Designing a nanobody against a colicin immunity domain-containing protein

The target is a colicin immunity domain-containing protein from Streptomycetaceae.

Target sequence: MDTRIEPFLIIASAMLQRRIKAPEFETVFLALFRGPAGEIRGDAGDAVSRLFSAVDSYCADPELRDDHDLDEQSLRLEVARFIERVKEIYGL

Starting nanobody, numbered sequentially rather than by an antibody scheme: EVQLVESGGGLVQAGESLRLSCAASGSIDNFILLGWYRQPPGKQREGVAAIKTQERILYAESVKGRFAISKANAKNTVYLQMNSLRPEDTAVYYCKVRIGLRDYWGQGTQVTVSS

Predicted starting complex, target first:
Amino acid sequence: MDTRIEPFLIIASAMLQRRIKAPEFETVFLALFRGPAGEIRGDAGDAVSRLFSAVDSYCADPELRDDHDLDEQSLRLEVARFIERVKEIYGL
Amino acid sequence: EVQLVESGGGLVQAGESLRLSCAASGSIDNFILLGWYRQPPGKQREGVAAIKTQERILYAESVKGRFAISKANAKNTVYLQMNSLRPEDTAVYYCKVRIGLRDYWGQGTQVTVSS
Repeated sequence: MDTRIEPFLIIASAMLQRRIKAPEFETVFLALFRGPAGEIRGDAGDAVSRLFSAVDSYCADPELRDDHDLDEQSLRLEVARFIERVKEIYGL
Repeated sequence: EVQLVESGGGLVQAGESLRLSCAASGSIDNFILLGWYRQPPGKQREGVAAIKTQERILYAESVKGRFAISKANAKNTVYLQMNSLRPEDTAVYYCKVRIGLRDYWGQGTQVTVSS
């Protein structure tokens, strides 16, 4: 397992457990993604990139969201899919 | 701490333009979100336009094609160009900047559009 994935799993778990909210998840995810953990390649890198696209589409303000933007509940669904995908990749 | 000061509001006639400015007291290079919000008379504050950290720009449907948000990093300033103003655009306009886990708000600038 590429251990650089672990910080993403930690904040993803916190988001699903409602220990952090979507704005907090967005802030920390983007900080991690800009560092060495954002350089993961292969299937795990693709999973992180898909989650990045979801974070980029997240908007807290209903008036600013269009049909393709995510609210917090939709973002949480993408976070859950990220965890499932990572478990599949690493046989967890 | 970051302080935000809005300017450029005023009284204009329908169809006219205004440009709002929001000057930040410190660097906004590490922003998560730069945005303009407005509070119409008797209503709740609503989002108008925003720039996300990866330069993705968002607009409320009611202002698309009429308003343009931009920034000047060297001046730590966010702008809102408001064209083809309508009486429905009458509101107090607020600048918001999110850096890290903190949101910073300006005190607001009044925009009044008469018919």

All structures and binding effects described here come from computer prediction, not laboratory testing.

Does Arg56Asn, in the binder's CDR2, reduce its hold on the target?

Result: Yes, the predicted hold is greatly reduced compared with the reference, the best design so far and here the starting one. Arg56 forms a salt bridge with target Asp69, which short, neutral asparagine cannot reproduce. That loss is a likely cause, although the variant has no reliable pose to inspect. The reference stays.

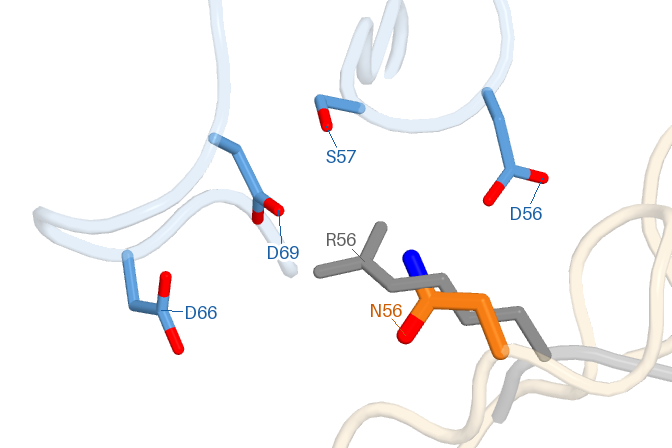
Arg56Asn near target Asp56, Asp66 and Asp69, with the old side chain gray, the new one orange and target residues blue. Each close-up shows one of several predicted models, with close polar atoms joined by dashes; a bond that most other predictions lack is treated as absent in the text.

Is binding lost with Ile32Val in CDR1?

Result: Yes, predicted binding declines, and Ile32 stays. Valine is one carbon smaller, yet both residues rest against target Glu26. Elsewhere, a close approach of like charges, binder Glu46 and target Glu63, disappears. These contacts do not explain the decline.

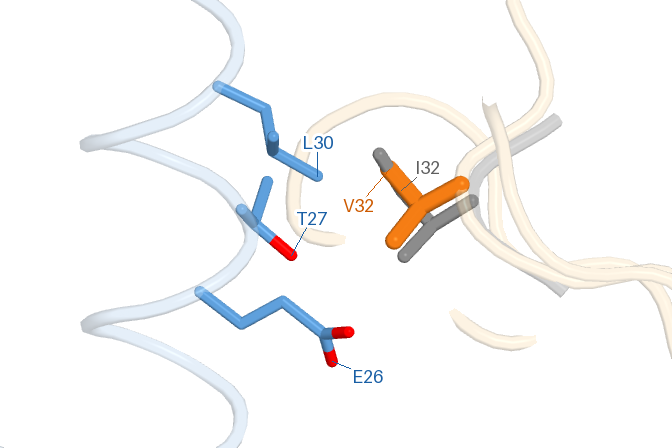
Ile32Val beside target Glu26, Thr27 and Leu30.

Do Ala50Ser and Lys52Arg in CDR2, with Gly100Asn in CDR3, make the association less stable?

Result: Yes, the modelled association is far less stable, and all three are discarded. In the reference, Ala50 grazes target Leu64 and the Gly100 backbone hydrogen-bonds to target Thr27. Lys52 forms a salt bridge with target Glu26 and hydrogen-bonds to the target backbone at Val55, Asp56 and Tyr58. Arginine keeps the charge, but its broad tip may not fit that network. No dependable pose emerges, and no single replacement can be blamed.

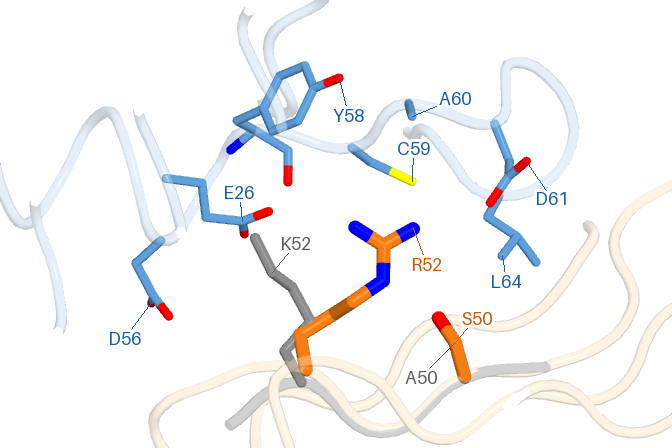
Lys52Arg and Ala50Ser, laid onto the earlier design's pose, near target Glu26, Asp56, Tyr58 and Leu64.

With Leu58Arg in CDR2 and Arg98Glu and Gly100Leu in CDR3, is the binder stronger or weaker?

Result: Much weaker in the prediction, with no trustworthy pose, so the reference stands. Leu58 lies against target Cys59 and Leu64, while Arg98 hydrogen-bonds to target Thr27 and the Pro23 backbone. The variant puts a charge on a hydrophobic contact, reverses another near an acidic surface and adds bulk at Gly100. Any of these could contribute.

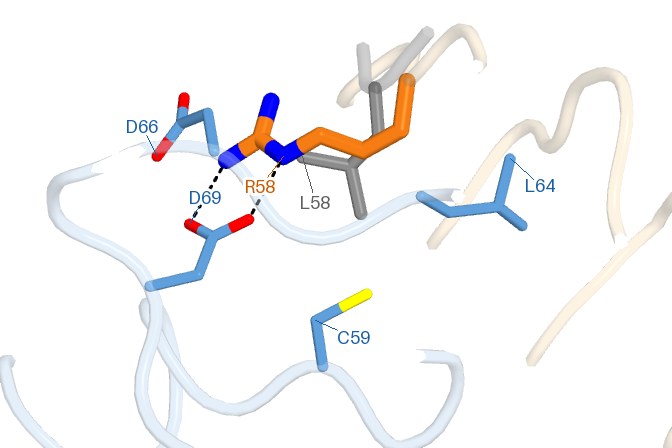
Leu58Arg near target Cys59, Leu64, Asp66 and Asp69.

If Leu101Phe is introduced in CDR3, does binding go down?

Result: No, predicted binding goes up, and this variant becomes the reference. Leucine contacts target Glu24 and Thr27. Phenylalanine keeps both and also reaches Val28, so its broad ring probably covers more nonpolar surface on this helix.

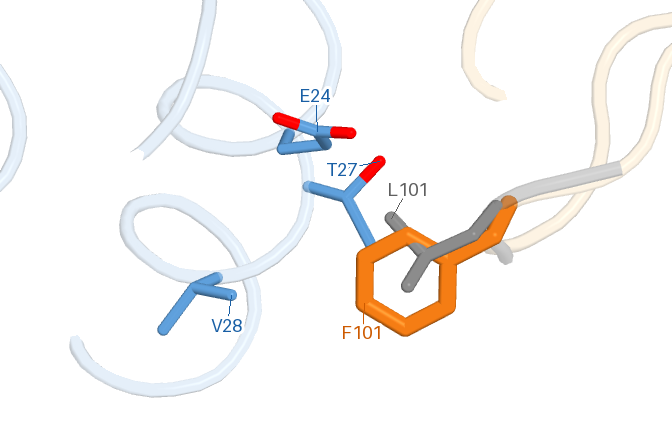
Leu101Phe against target Glu24, Thr27 and Val28.

Does Gln54Tyr in CDR2 loosen the binder's hold?

Result: No, the predicted hold becomes firmer, and Tyr54 joins the reference. Glutamine meets only target Phe52, whereas tyrosine spans Leu30, Phe33 and Phe52, a hydrophobic patch that seems well suited to an aromatic ring. Binder Lys52 also gains a hydrogen bond to the target Asp56 backbone, while binder Thr53 loses one to target Arg34.

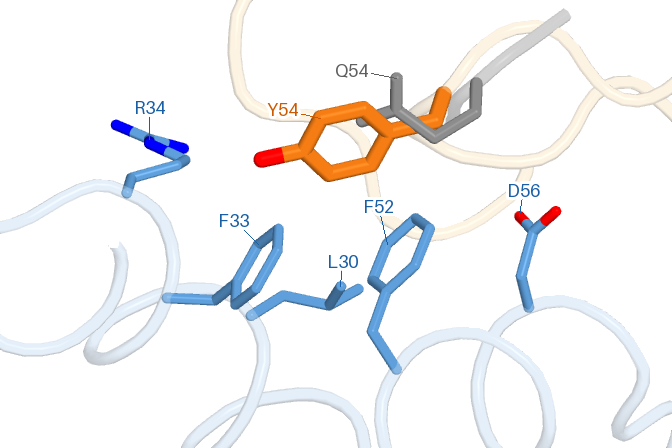
Gln54Tyr among target Leu30, Phe33 and Phe52.

Is binding lost when Ile32Val, Thr53Ala in CDR2 and Arg98Lys are combined?

Result: No, binding is predicted to improve, and all three are carried forward. Val32 still meets target Glu26. Ala53 only brushes target Leu30 and Arg34, where threonine sat against Leu30. Arg98 is by now only lightly in contact, and Lys98 likewise skims target Pro23 and Thr27. Binder Lys52 loses its bond to the target Asp56 backbone. Nothing here accounts for the gain or singles out one replacement.

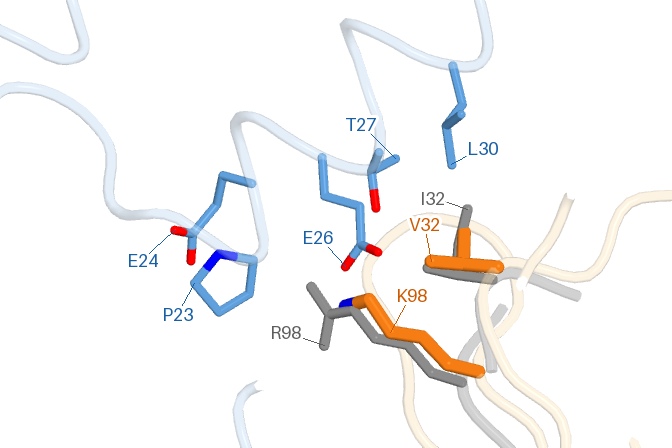
Ile32Val and Arg98Lys near target Pro23, Glu26, Thr27 and Leu30.

Do Tyr54Phe, Tyr59Phe in CDR2 and Lys98Met make the association less stable?

Result: Yes, computed stability falls, and the reference stays. Phe54 keeps tyrosine's partners and adds target Arg34, position 59 still grazes target Glu63 and Leu64, and Met98 settles against target Pro23. Binder Arg56 even gains a salt bridge to target Asp66. Removing two hydroxyls and a positive charge may carry a cost, but the contacts do not reveal it.

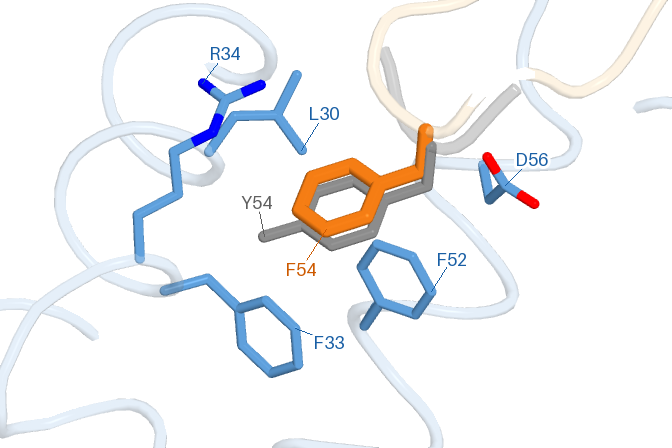
Tyr54Phe among target Leu30, Phe33, Arg34 and Phe52.

Would Phe101Gln give a stronger or weaker binder?

Result: Weaker, as modelled, so Phe101 stays. Polar glutamine still meets target Glu24 and Thr27 but, like the original leucine, misses Val28. This supports the inference that the ring helps by reaching that hydrophobic residue.

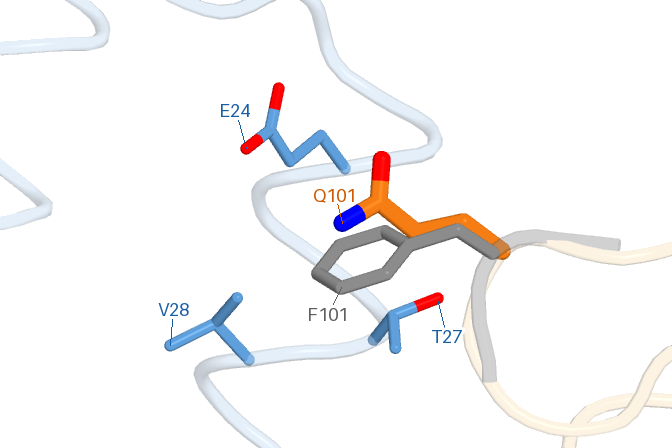
Phe101Gln beside target Glu24, Thr27 and Val28.

If Phe31Tyr in CDR1, Lys52His and Tyr59His are introduced, does binding go down?

Result: Yes, predicted binding drops sharply, no reliable pose is found, and none is kept. Phe31 and Tyr59 have only glancing contacts, with target Arg34 and with target Glu63 and Leu64 respectively. Lys52 links target Glu26 to the Tyr58 backbone. Shorter, mostly neutral histidine is unlikely to do the same, making it the leading suspect, though it is not tested alone.

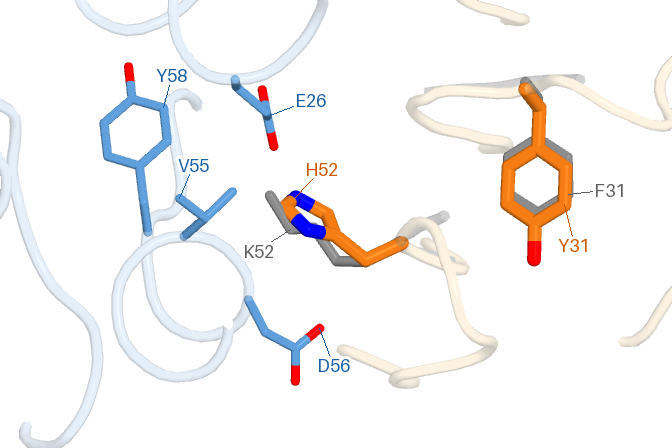
Lys52His and Phe31Tyr, with target Glu26, Val55, Asp56 and Tyr58.

Does Tyr54Asn reduce how well the binder holds on?

Result: Yes, the predicted hold is much reduced, and Tyr54 stays. Small, polar asparagine contacts target Phe52 and Asp56 but gives up Leu30 and Phe33. Binder Val32 now meets target Leu30, and the backbone of binder Asn30 bonds to target Arg34, apparently without making up for the ring.

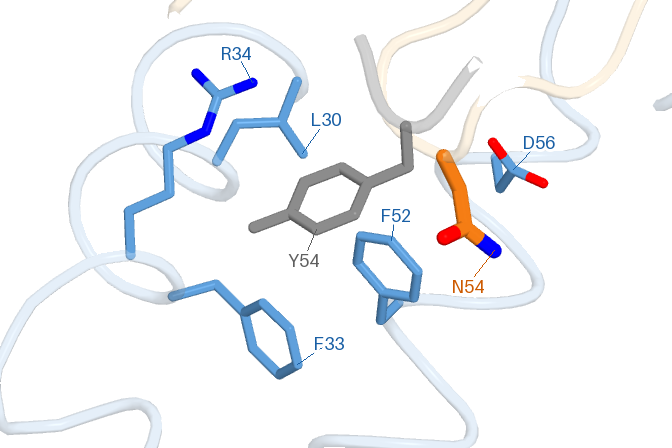
Tyr54Asn near target Leu30, Phe33, Phe52 and Asp56.

Is binding lost with Tyr54Leu?

Result: Yes, predicted binding declines steeply, and the reference is unchanged. Leucine also misses target Leu30 and Phe33, meeting Phe52 and Asp56 and making a backbone hydrogen bond to the latter. Elsewhere, binder Val32 reaches target Leu30 and binder Lys64 pairs with target Asp66, while binder Leu58 leaves target Leu64. Hydrophobicity alone seems insufficient at position 54.

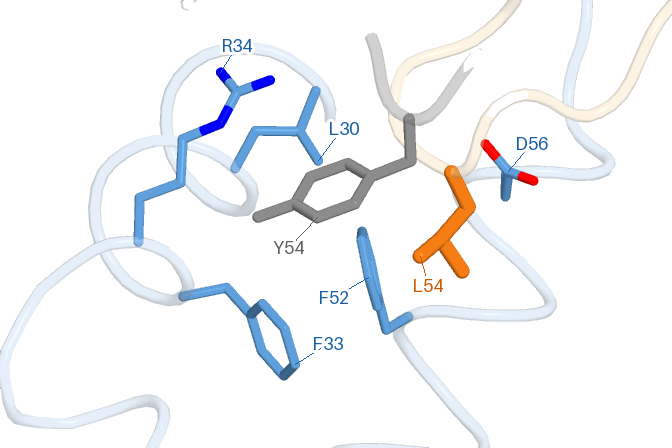
Tyr54Leu near target Leu30, Phe33, Phe52 and Asp56.

Does Ala50Trp make the association less stable?

Result: Yes, the computed association is far less stable, so Ala50 stays. Alanine just brushes target Leu64. Tryptophan probably needs more room than this position offers, although without a credible pose crowding remains an inference.

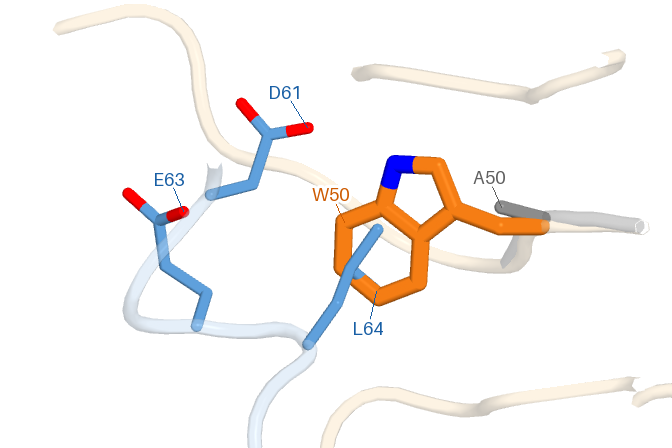
Ala50Trp, laid onto the earlier design's pose, near target Asp61, Glu63 and Leu64.

Would Leu58Tyr make the binder stronger or weaker?

Result: Much weaker by prediction, and Leu58 is retained. Tyrosine keeps the contacts with target Cys59 and Leu64, adds Asp69 and hydrogen-bonds to the target Asp56 backbone. Binder Arg56 also gains contact with target Ser57. The extra contacts leave the drop unexplained, though this loop region may simply suit a compact side chain.

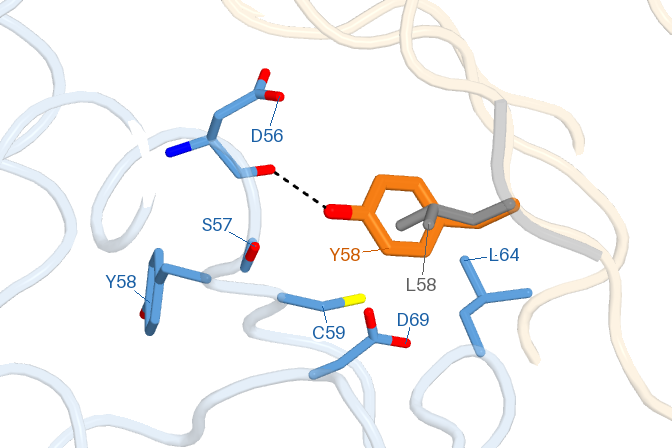
Leu58Tyr among target Asp56, Cys59, Leu64 and Asp69.

If Lys52His, Tyr59Asn and Phe101Ile are introduced together, does binding go down?

Result: Yes, modelled binding falls a long way, with no dependable pose, and the reference stands. The variant removes the lysine that pairs with target Glu26, the ring that reaches target Val28 and the tyrosine that skims target Leu64. Every variant replacing Lys52 so far fares badly, but each carries other changes too.

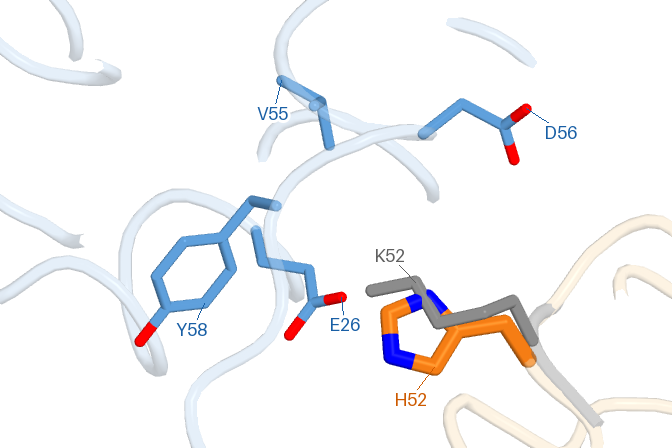
Lys52His near target Glu26, Val55, Asp56 and Tyr58.

Do Val32Ile, Glu55Gly in CDR2 and Lys98Arg weaken the hold?

Result: No, the predicted hold is about the same, and the reference is kept. Ile32 meets target Glu26 as valine does, and position 55 has no consistent target contact either way. Arg98 brushes target Pro23 and Thr27 as lysine does, plus Glu24. These conservative or peripheral changes appear to have little net effect.

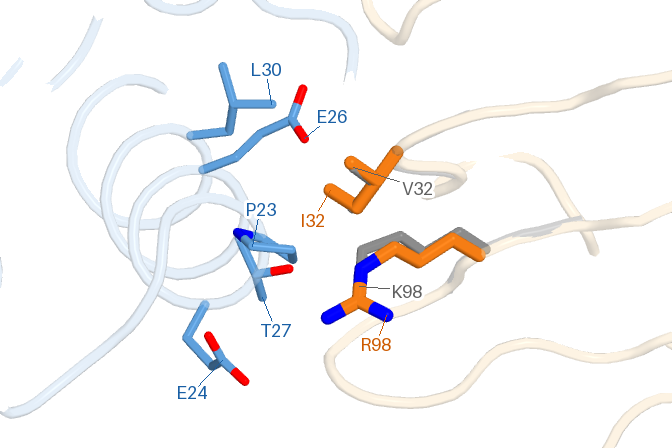
Val32Ile and Lys98Arg near target Pro23, Glu24, Glu26 and Thr27.

Is binding lost with Tyr54Arg?

Result: Yes, a large loss is predicted, and Tyr54 remains. Arginine is long, but of tyrosine's three partners it keeps only target Phe52, while binder Val32 picks up target Leu30. Like glutamine, asparagine and leucine, it fails to span the patch, which suggests that aromatic shape matters more than length.

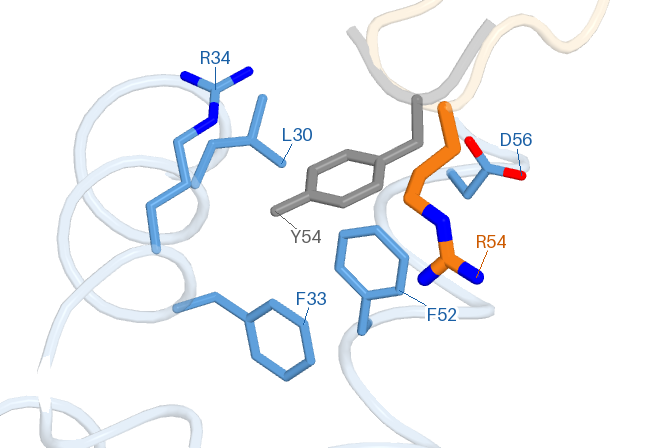
Tyr54Arg near target Leu30, Phe33 and Phe52.

Does Gly100Ser make the association less stable?

Result: Yes, predicted stability decreases, so Gly100 stays. The backbone hydrogen bond to target Thr27 survives, leaving no lost contact to blame. Glycine may allow a loop shape or close approach that any side chain hinders.

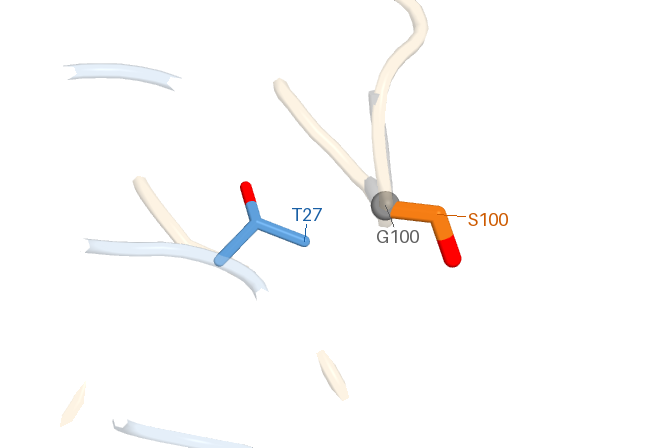
Gly100Ser beside target Thr27.

Would Val32Ile alone give a stronger or weaker binder?

Result: Neither; predicted binding is comparable, and Val32 stays. Both residues rest on target Glu26. Isoleucine's advantage in the starting design is absent here, so its effect appears to depend on the surrounding sequence.

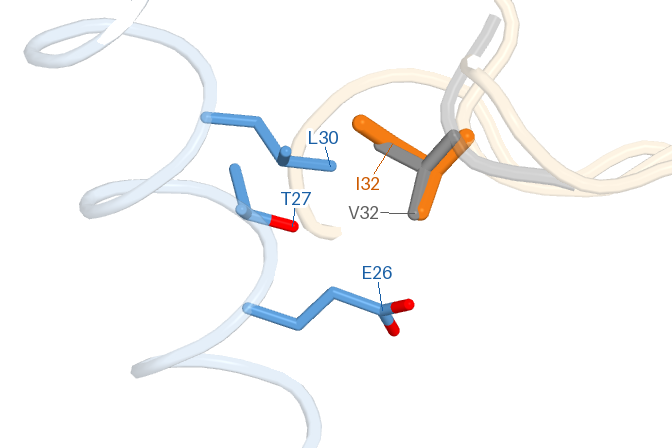
Val32Ile beside target Glu26, Thr27 and Leu30.

The best design overall carries Ile32Val, Thr53Ala, Gln54Tyr, Arg98Lys and Leu101Phe. It is predicted to bind far better than the starting nanobody, with a confidently modelled interface.

Final sequence: EVQLVESGGGLVQAGESLRLSCAASGSIDNFVLLGWYRQPPGKQREGVAAIKAYERILYAESVKGRFAISKANAKNTVYLQMNSLRPEDTAVYYCKVKIGFRDYWGQGTQVTVSS

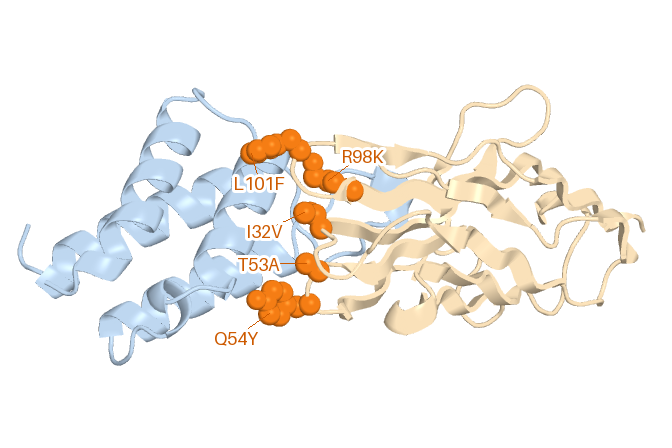
The final complex, with the target pale blue, the binder pale orange and side chains that differ from the start as orange spheres.

Against this target, the predictions favor two aromatic side chains on the helices: tyrosine at binder position 54, spanning target Leu30, Phe33 and Phe52, and phenylalanine at 101, reaching target Val28. They favor positive charges facing acidic residues, with Arg56 at target Asp69 and, on less direct evidence, Lys52 at target Glu26. Leucine suits position 58, against target Cys59 and Leu64, and glycine suits 100, beside target Thr27. Framework Tyr37 and Glu46 contact target Asp61 and Glu63 but are never varied.

In the final design, position 32 accepts valine or isoleucine, and positions 55 and 98 appear to have some latitude. The predictions argue against nonaromatic residues at 54 or 101, removing the charge at 52 or 56, bulky rings at 50 or 58, and even a small side chain at 100.